# Substitutions in a minibinder against a DUF4404 family protein from Porticoccaceae

Target sequence: MTSEDLKTQIQELRQQLEYASKTDSHVKDMFGSLMEDIVVLATQGPEEVDAEGVKDQLEQRATDFENRHPRIASLMRQLMDLLAKMGI

Starting minibinder: SSEKERAVALLRRAVAAARRLIRRARELKRNPGPGSGEKMKWLIILVIILIILIEFFIEQLKEDPEFEEAAEEIEEENEEVEEELEELLN

Predicted structure:
């Protein structure tokens, strides 16, 4: 169940990102900034991934999307909630 | 143009980053410790977001014939990353 729910959430996020890019010229800069932030997080040293820091950064990005792209912000939060409920 | 060259460089770094995050998640799965489940979930979230963003930017690079070959190479690597993630989640 959760695997199919995850695939559905991913597909919906893909569609909303594509739609947002066609309707808002600033959203590509937001996507690029998000990607670069994650790359920086992933390249840090042996004390690399701090779960609380990752959570805070992703919540900030969801908030950045909220006013102009509330569906994207909602999907990001739903993805975070779904993964929090998984027994992985 | 130099903007698209920078985009290709960032995308290659993003693929490498996704692979690194998956490798770390596998290590946590093999050698669990305090808080490893929470860390693994956030690593998985970061990989998922990277895969989606890489895919988005690749499609735009493919529109430019100068960058089509690089975009296709990165796309193949991104598909390999997605398969690696699916194996981790299984």

All structures and outcomes described here come from computed predictions, not from measurements.

## Helix 1 and the body of helix 2

In step 1, R24V left predicted affinity essentially unchanged. Arg24, in binder helix 1, had only grazed target Ala42, Gln44, Glu48 and Val49, whereas valine rested against Pro46 in a target loop. Trading a loosely engaged charge for this small nonpolar contact appeared to matter little, and the starting design remained the running best.

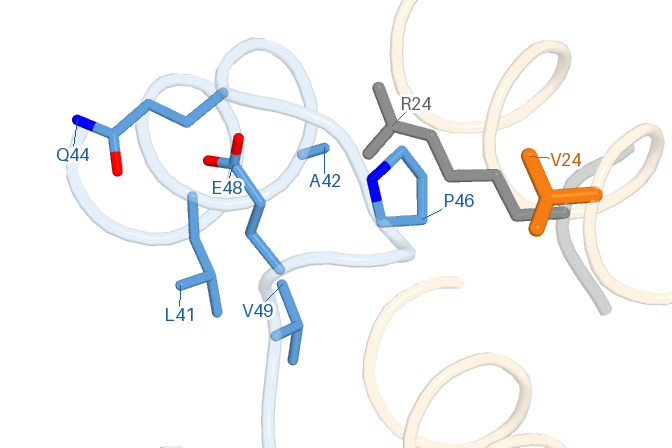
R24V near target Ala42, Pro46 and Glu48, with the old side chain in gray, the new one in orange and target residues in blue. The close-ups each come from a single predicted structure, whose polar contacts are dashed; a bond that most other predictions lack is treated as absent in the text.

Step 2 combined L46Y and I49L in binder helix 2, with no clear predicted gain or loss. Tyr46 kept the leucine's contacts with target Ile38, Val54 and Leu58, reached Leu41 and formed a hydrogen bond to the Val54 backbone. Leu49 retained target Ile38 but lost Leu34 and Leu58, and binder Leu43 parted from target Val49. These changes may have offset each other, although neither substitution was tested alone. The pair was not retained.

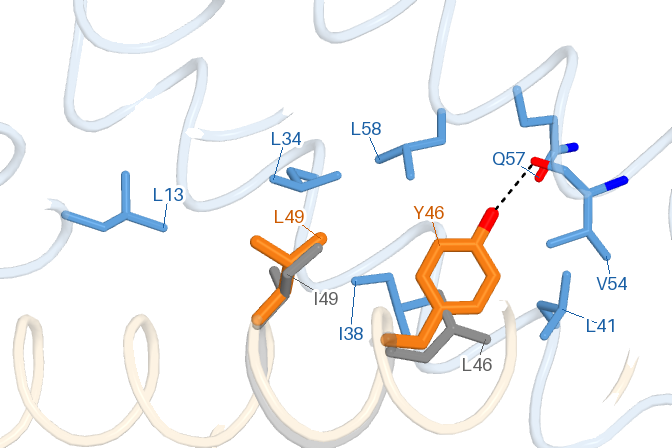
L46Y and I49L among target Leu34, Ile38, Leu41, Val54 and Leu58.

Computed binding went down with F57E in step 3. Phe57, in binder helix 2, had covered target Phe31, Gly32 and Met35, while glutamate made no lasting contact. A glycine leaves room on a helix surface for a flat ring, and this patch offered no positive partner for a carboxylate, so lost nonpolar burial was the likely cause. New contacts from binder Leu50 and Phe56 did not compensate, and Phe57 was kept.

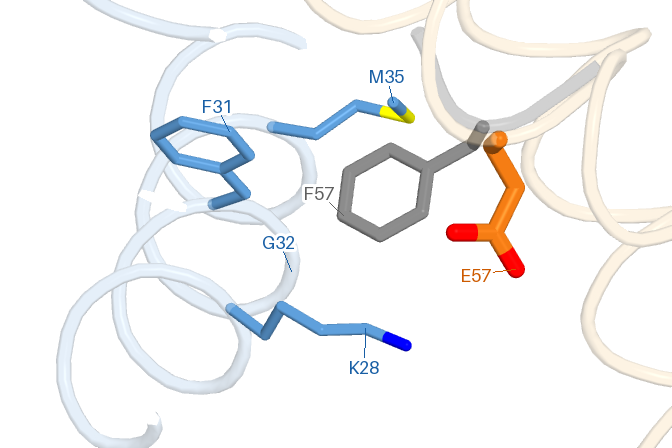
F57E opposite target Phe31, Gly32 and Met35.

Step 4 introduced A7I and N90S, and predicted affinity held steady. Neither binder position, one in helix 1 and the other at the C terminus, engaged the target consistently before or after substitution. The running best stayed as it was.

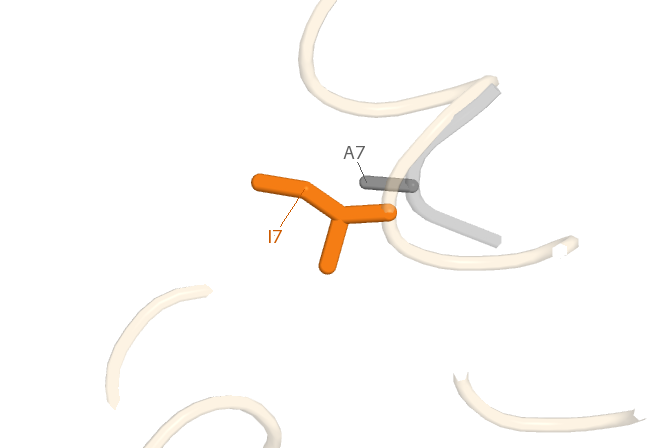
A7I, with no target residue near enough to be drawn.

## The surfaces around target Val54 and Val39

W42I, in step 5, was predicted to stabilize the complex. Trp42, early in binder helix 2, had spanned target Ala51, Val54, Lys55, Leu58 and Met80. Isoleucine kept Ala51, Val54 and Lys55 only, and contacts also lapsed between binder Leu43 and target Val49 and between binder Ile49 and target Leu58. The contacts alone did not explain the gain, though a compact side chain may have fitted more easily than the bulky indole. This variant became the running best.

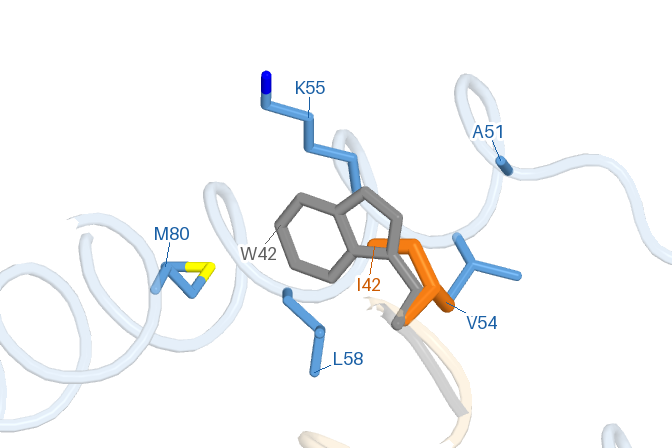
W42I beside target Ala51, Val54, Lys55, Leu58 and Met80.

In step 6, R13D had no appreciable effect on computed binding. Arg13 in binder helix 1 had lain against target Val39, which the shorter aspartate merely brushed. Tolerance of both shortening and charge reversal suggested that this contact contributed little. The substitution was not carried forward.

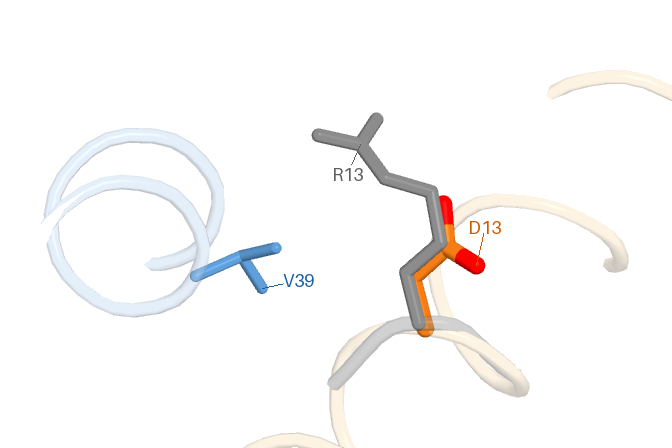
R13D next to target Val39.

Predicted affinity fell sharply with L46K in step 7. Lysine at this helix 2 position still touched target Ile38 and Val54 but lost Leu58, and binder Lys41 lost its hydrogen bond to the backbone of target Ala84. Burying a charged amine among nonpolar side chains is costly, which probably accounted for much of the loss. The uncharged tyrosine of step 2 had been accommodated here alongside I49L, suggesting that charge was more of a problem than size. Leu46 stayed.

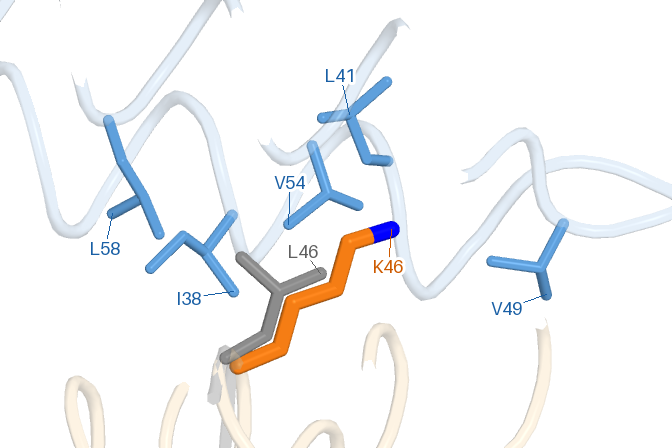
L46K among target Ile38, Leu41, Val54 and Leu58.

Step 8 paired A17W in binder helix 1 with E38Y in helix 2 and gave a large predicted loss. Ala17 had sat against target Val39, whereas tryptophan lay against Ile38, Leu41 and Ala42. Tyr38 made closer contact with target Ala51 and Lys55 than the glutamate had, and formed a hydrogen bond to target Glu52. Contacts also shifted along helix 1: binder Leu10 exchanged target Glu36 for Val39, Leu11 left target Met35, Arg13 left target Val39, and Leu21 and Arg24 met target Pro46. Neither substitution was adopted.

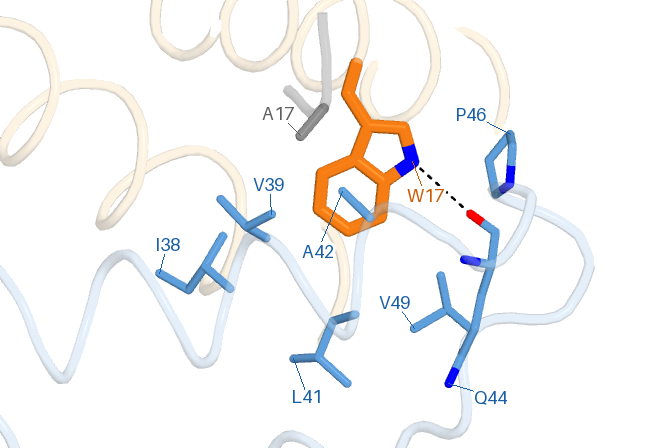
A17W, from the double substitution, near target Ile38, Val39, Leu41 and Ala42.

A17W alone, in step 9, was also predicted to diminish binding greatly. The tryptophan touched the same target residues, and the same shifts recurred along helix 1. It was therefore sufficient for a large loss without E38Y, whose own effect remained uncertain. Alanine probably allowed the helix to approach target Val39 closely, while the indole wedged it out of position. The W42I design remained the running best.

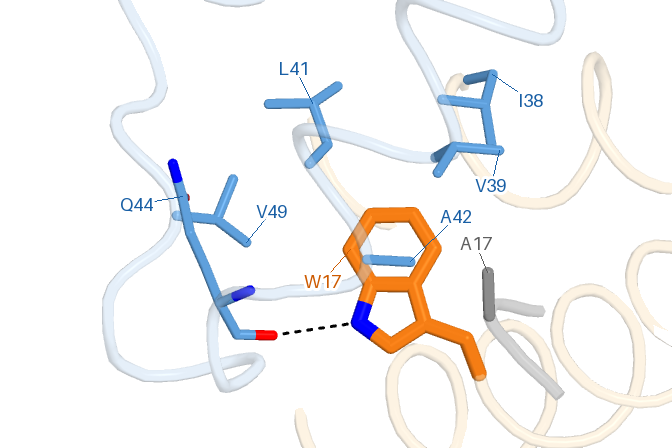
A17W as a single substitution, near target Ile38, Val39, Leu41 and Ala42.

## Contacts with target Arg14 and the nonpolar core

Step 10, E55K, was predicted to destabilize the complex. Glu55 in binder helix 2 had formed a salt bridge with target Arg14, with which lysine made only a glancing contact. The salt bridge from Glu82 in binder helix 3 to the same arginine disappeared too. Placing a positive charge beside Arg14 probably disrupted this arrangement, and the glutamate was retained.

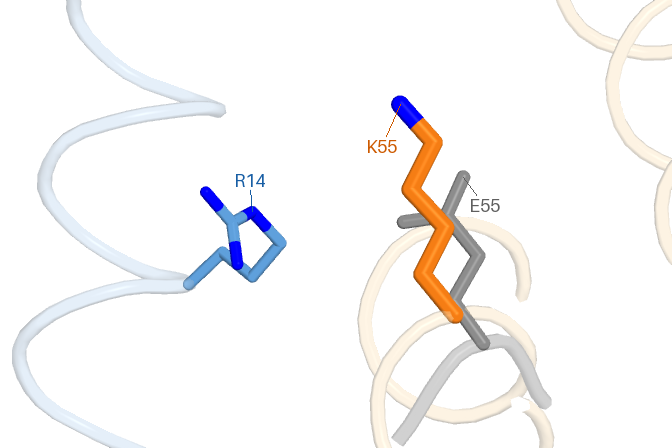
E55K facing target Arg14.

Predicted affinity rose with L21F in step 11. Leu21 in binder helix 1 had contacted only target Ala42, and phenylalanine extended to Ile38 and Leu41 as well. Binder Arg20 gained a hydrogen bond to the backbone of target Ala42, and binder Leu46 reached target Leu41. The ring covered the same target residues as Trp17 had, but from one helical turn further along, where there was apparently room to do so without disturbing helix 1. L21F joined W42I in the running best.

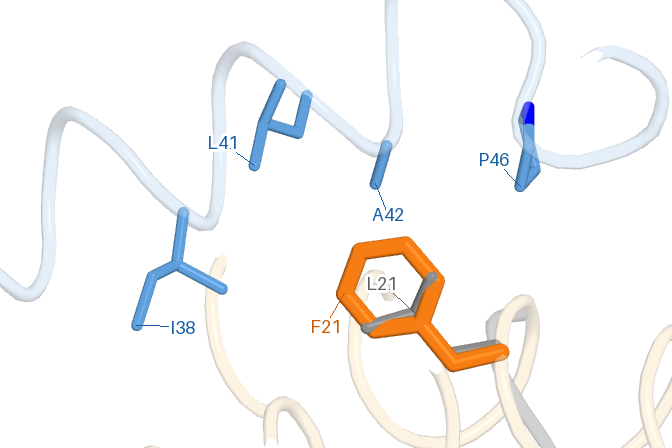
L21F beside target Ile38, Leu41, Ala42 and Pro46.

Step 12 brought together I45L and I52V in binder helix 2, for a predicted gain. Leu45 kept the isoleucine's contacts with target Met80 and Leu83 and added Leu58 and Leu79. The smaller Val52 gave up target Ile10 while retaining Leu13, Arg14 and Leu17. Elsewhere, binder Lys39 formed a salt bridge with target Glu48, binder Ile49 regained target Leu58, and binder Ile48 lost target Leu79. The helix may have fitted the nonpolar surface better, but the effect could not be assigned to either substitution. Both were carried into the running best.

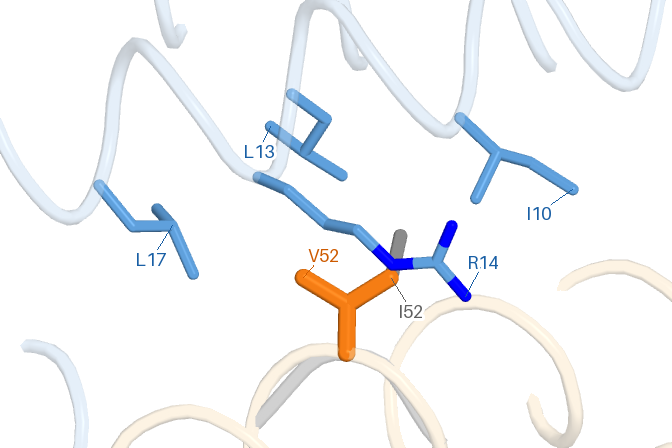
I52V near target Ile10, Leu13, Arg14 and Leu17.

## The flanks of the interface

With L11N in step 13, computed binding stayed about level. Asparagine in binder helix 1 touched target Met35, as leucine had. Acceptance of a polar amide suggested a partly exposed position with little need for hydrophobicity. The running best kept Leu11.

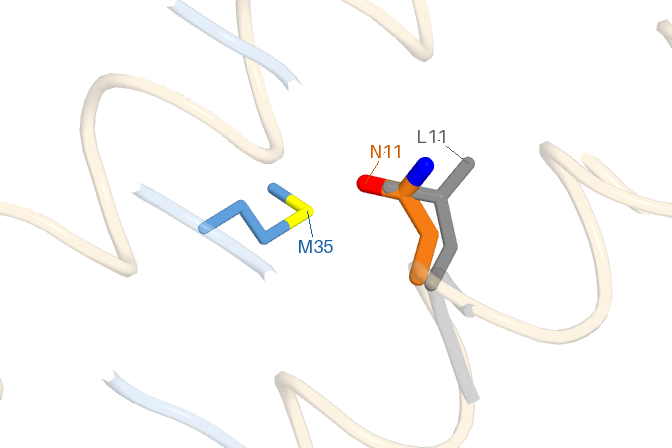
L11N next to target Met35.

In step 14, A14I and I48Y together made computed binding go down steeply. Ile14 in binder helix 1 added target Val39 to the alanine's contact with Met35, while Tyr48 in helix 2 touched target Leu6 and Ile10, as isoleucine had. However, binder Leu11 lost target Met35, binder Ala17 lost target Val39, and the salt bridge from binder Lys39 to target Glu48 broke. New interactions, including a salt bridge from binder Glu86 to target Lys7, did not make up the difference. Both side chains had grown and either could have crowded the interface, so the cause was not isolated. The pair was set aside.

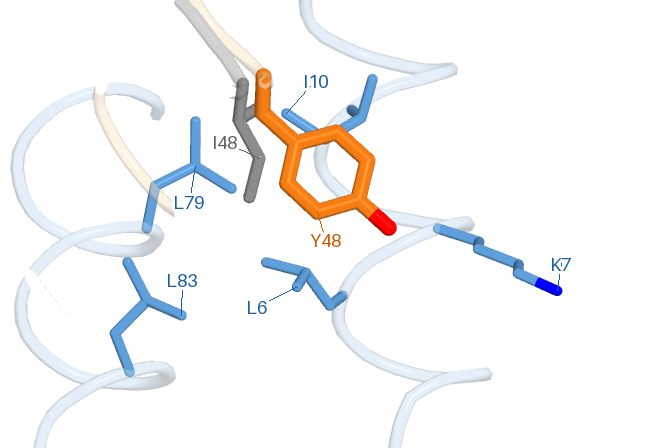
I48Y near target Leu6, Lys7, Ile10, Leu79 and Leu83.

R24N and G37P, in step 15, produced no distinct shift in predicted affinity. Where binder Arg24 had made only light contacts, asparagine formed a hydrogen bond to the backbone of target Gln44 and lay against Pro46. Pro37, at the start of binder helix 2, lacked the glycine's faint contact with target Ile88. Binder Glu27 and Leu28 also reached target Pro46, and binder Lys39 traded its salt bridge with target Glu48 for a hydrogen bond to the backbone of target Glu47. As in step 1, added contact with this loop brought no evident benefit, and the running best was unchanged.

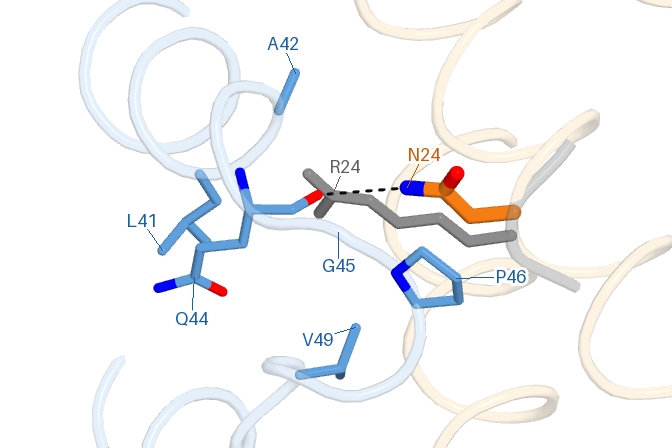
R24N beside target Gln44, Gly45 and Pro46.

Step 16, Q60E, was neutral for predicted binding. Gln60 in binder helix 2 had rested against target Lys28, and glutamate turned that contact into a salt bridge. Ion pairs at an interface edge compete with water and often yield little net energy, which may have applied here. Gln60 was kept.

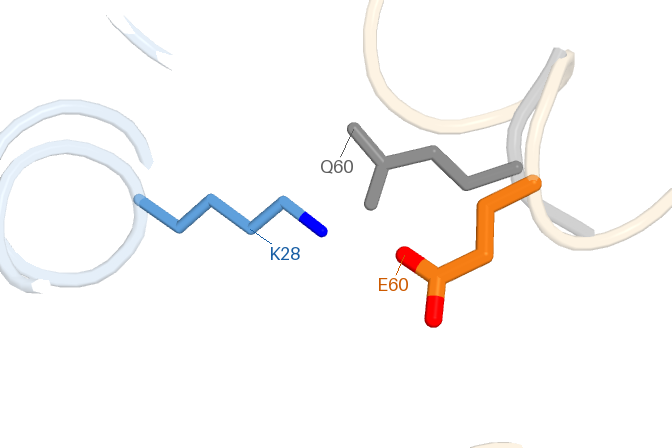
Q60E facing target Lys28.

## The resulting design and the target's preferences

The best design overall came from step 12 and carried L21F, W42I, I45L and I52V. Its interface was predicted with confidence, and its computed binding was far better than that of the starting design.

Resulting sequence: SSEKERAVALLRRAVAAARRFIRRARELKRNPGPGSGEKMKILILLVIILIVLIEFFIEQLKEDPEFEEAAEEIEEENEEVEEELEELLN

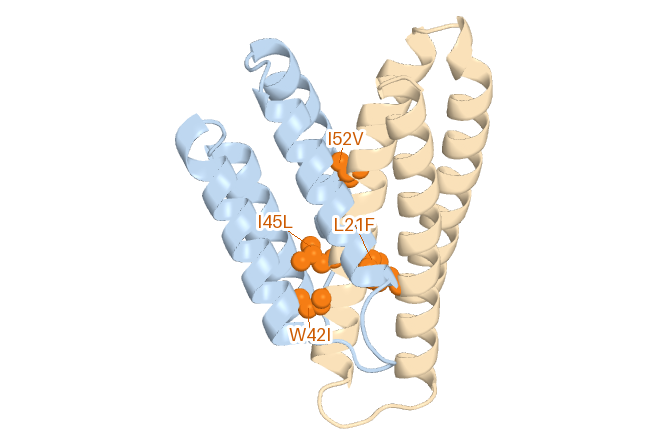
The whole final complex, with the target in pale blue, the binder in pale orange and the side chains that differ from the start as orange spheres.

The predictions favored a largely nonpolar binder helix 2 laid across the target's hydrophobic surface. They preferred isoleucine to tryptophan at binder position 42, an uncharged hydrophobic residue at 46 against target Ile38, Val54 and Leu58, and phenylalanine over glutamate at 57 against target Phe31, Gly32 and Met35. Binder Leu45 and Val52 were favored as a pair. Binder Leu53 and Phe56 also lay in this interface but were never varied. Target Arg14 was better served by an acidic residue at binder position 55, supported by Glu82.

On binder helix 1, the predictions favored a small residue at 17 facing target Val39 and an aromatic ring at 21 covering target Ile38, Leu41 and Ala42. Binder positions 11, 13, 24 and 60 tolerated the substitutions tried, with no predicted reward for extra peripheral contacts. The changes to avoid, by these predictions, were charge in the nonpolar sites at 46 and 57, a positive residue at 55, great bulk at 17, and enlarging 14 and 48 together.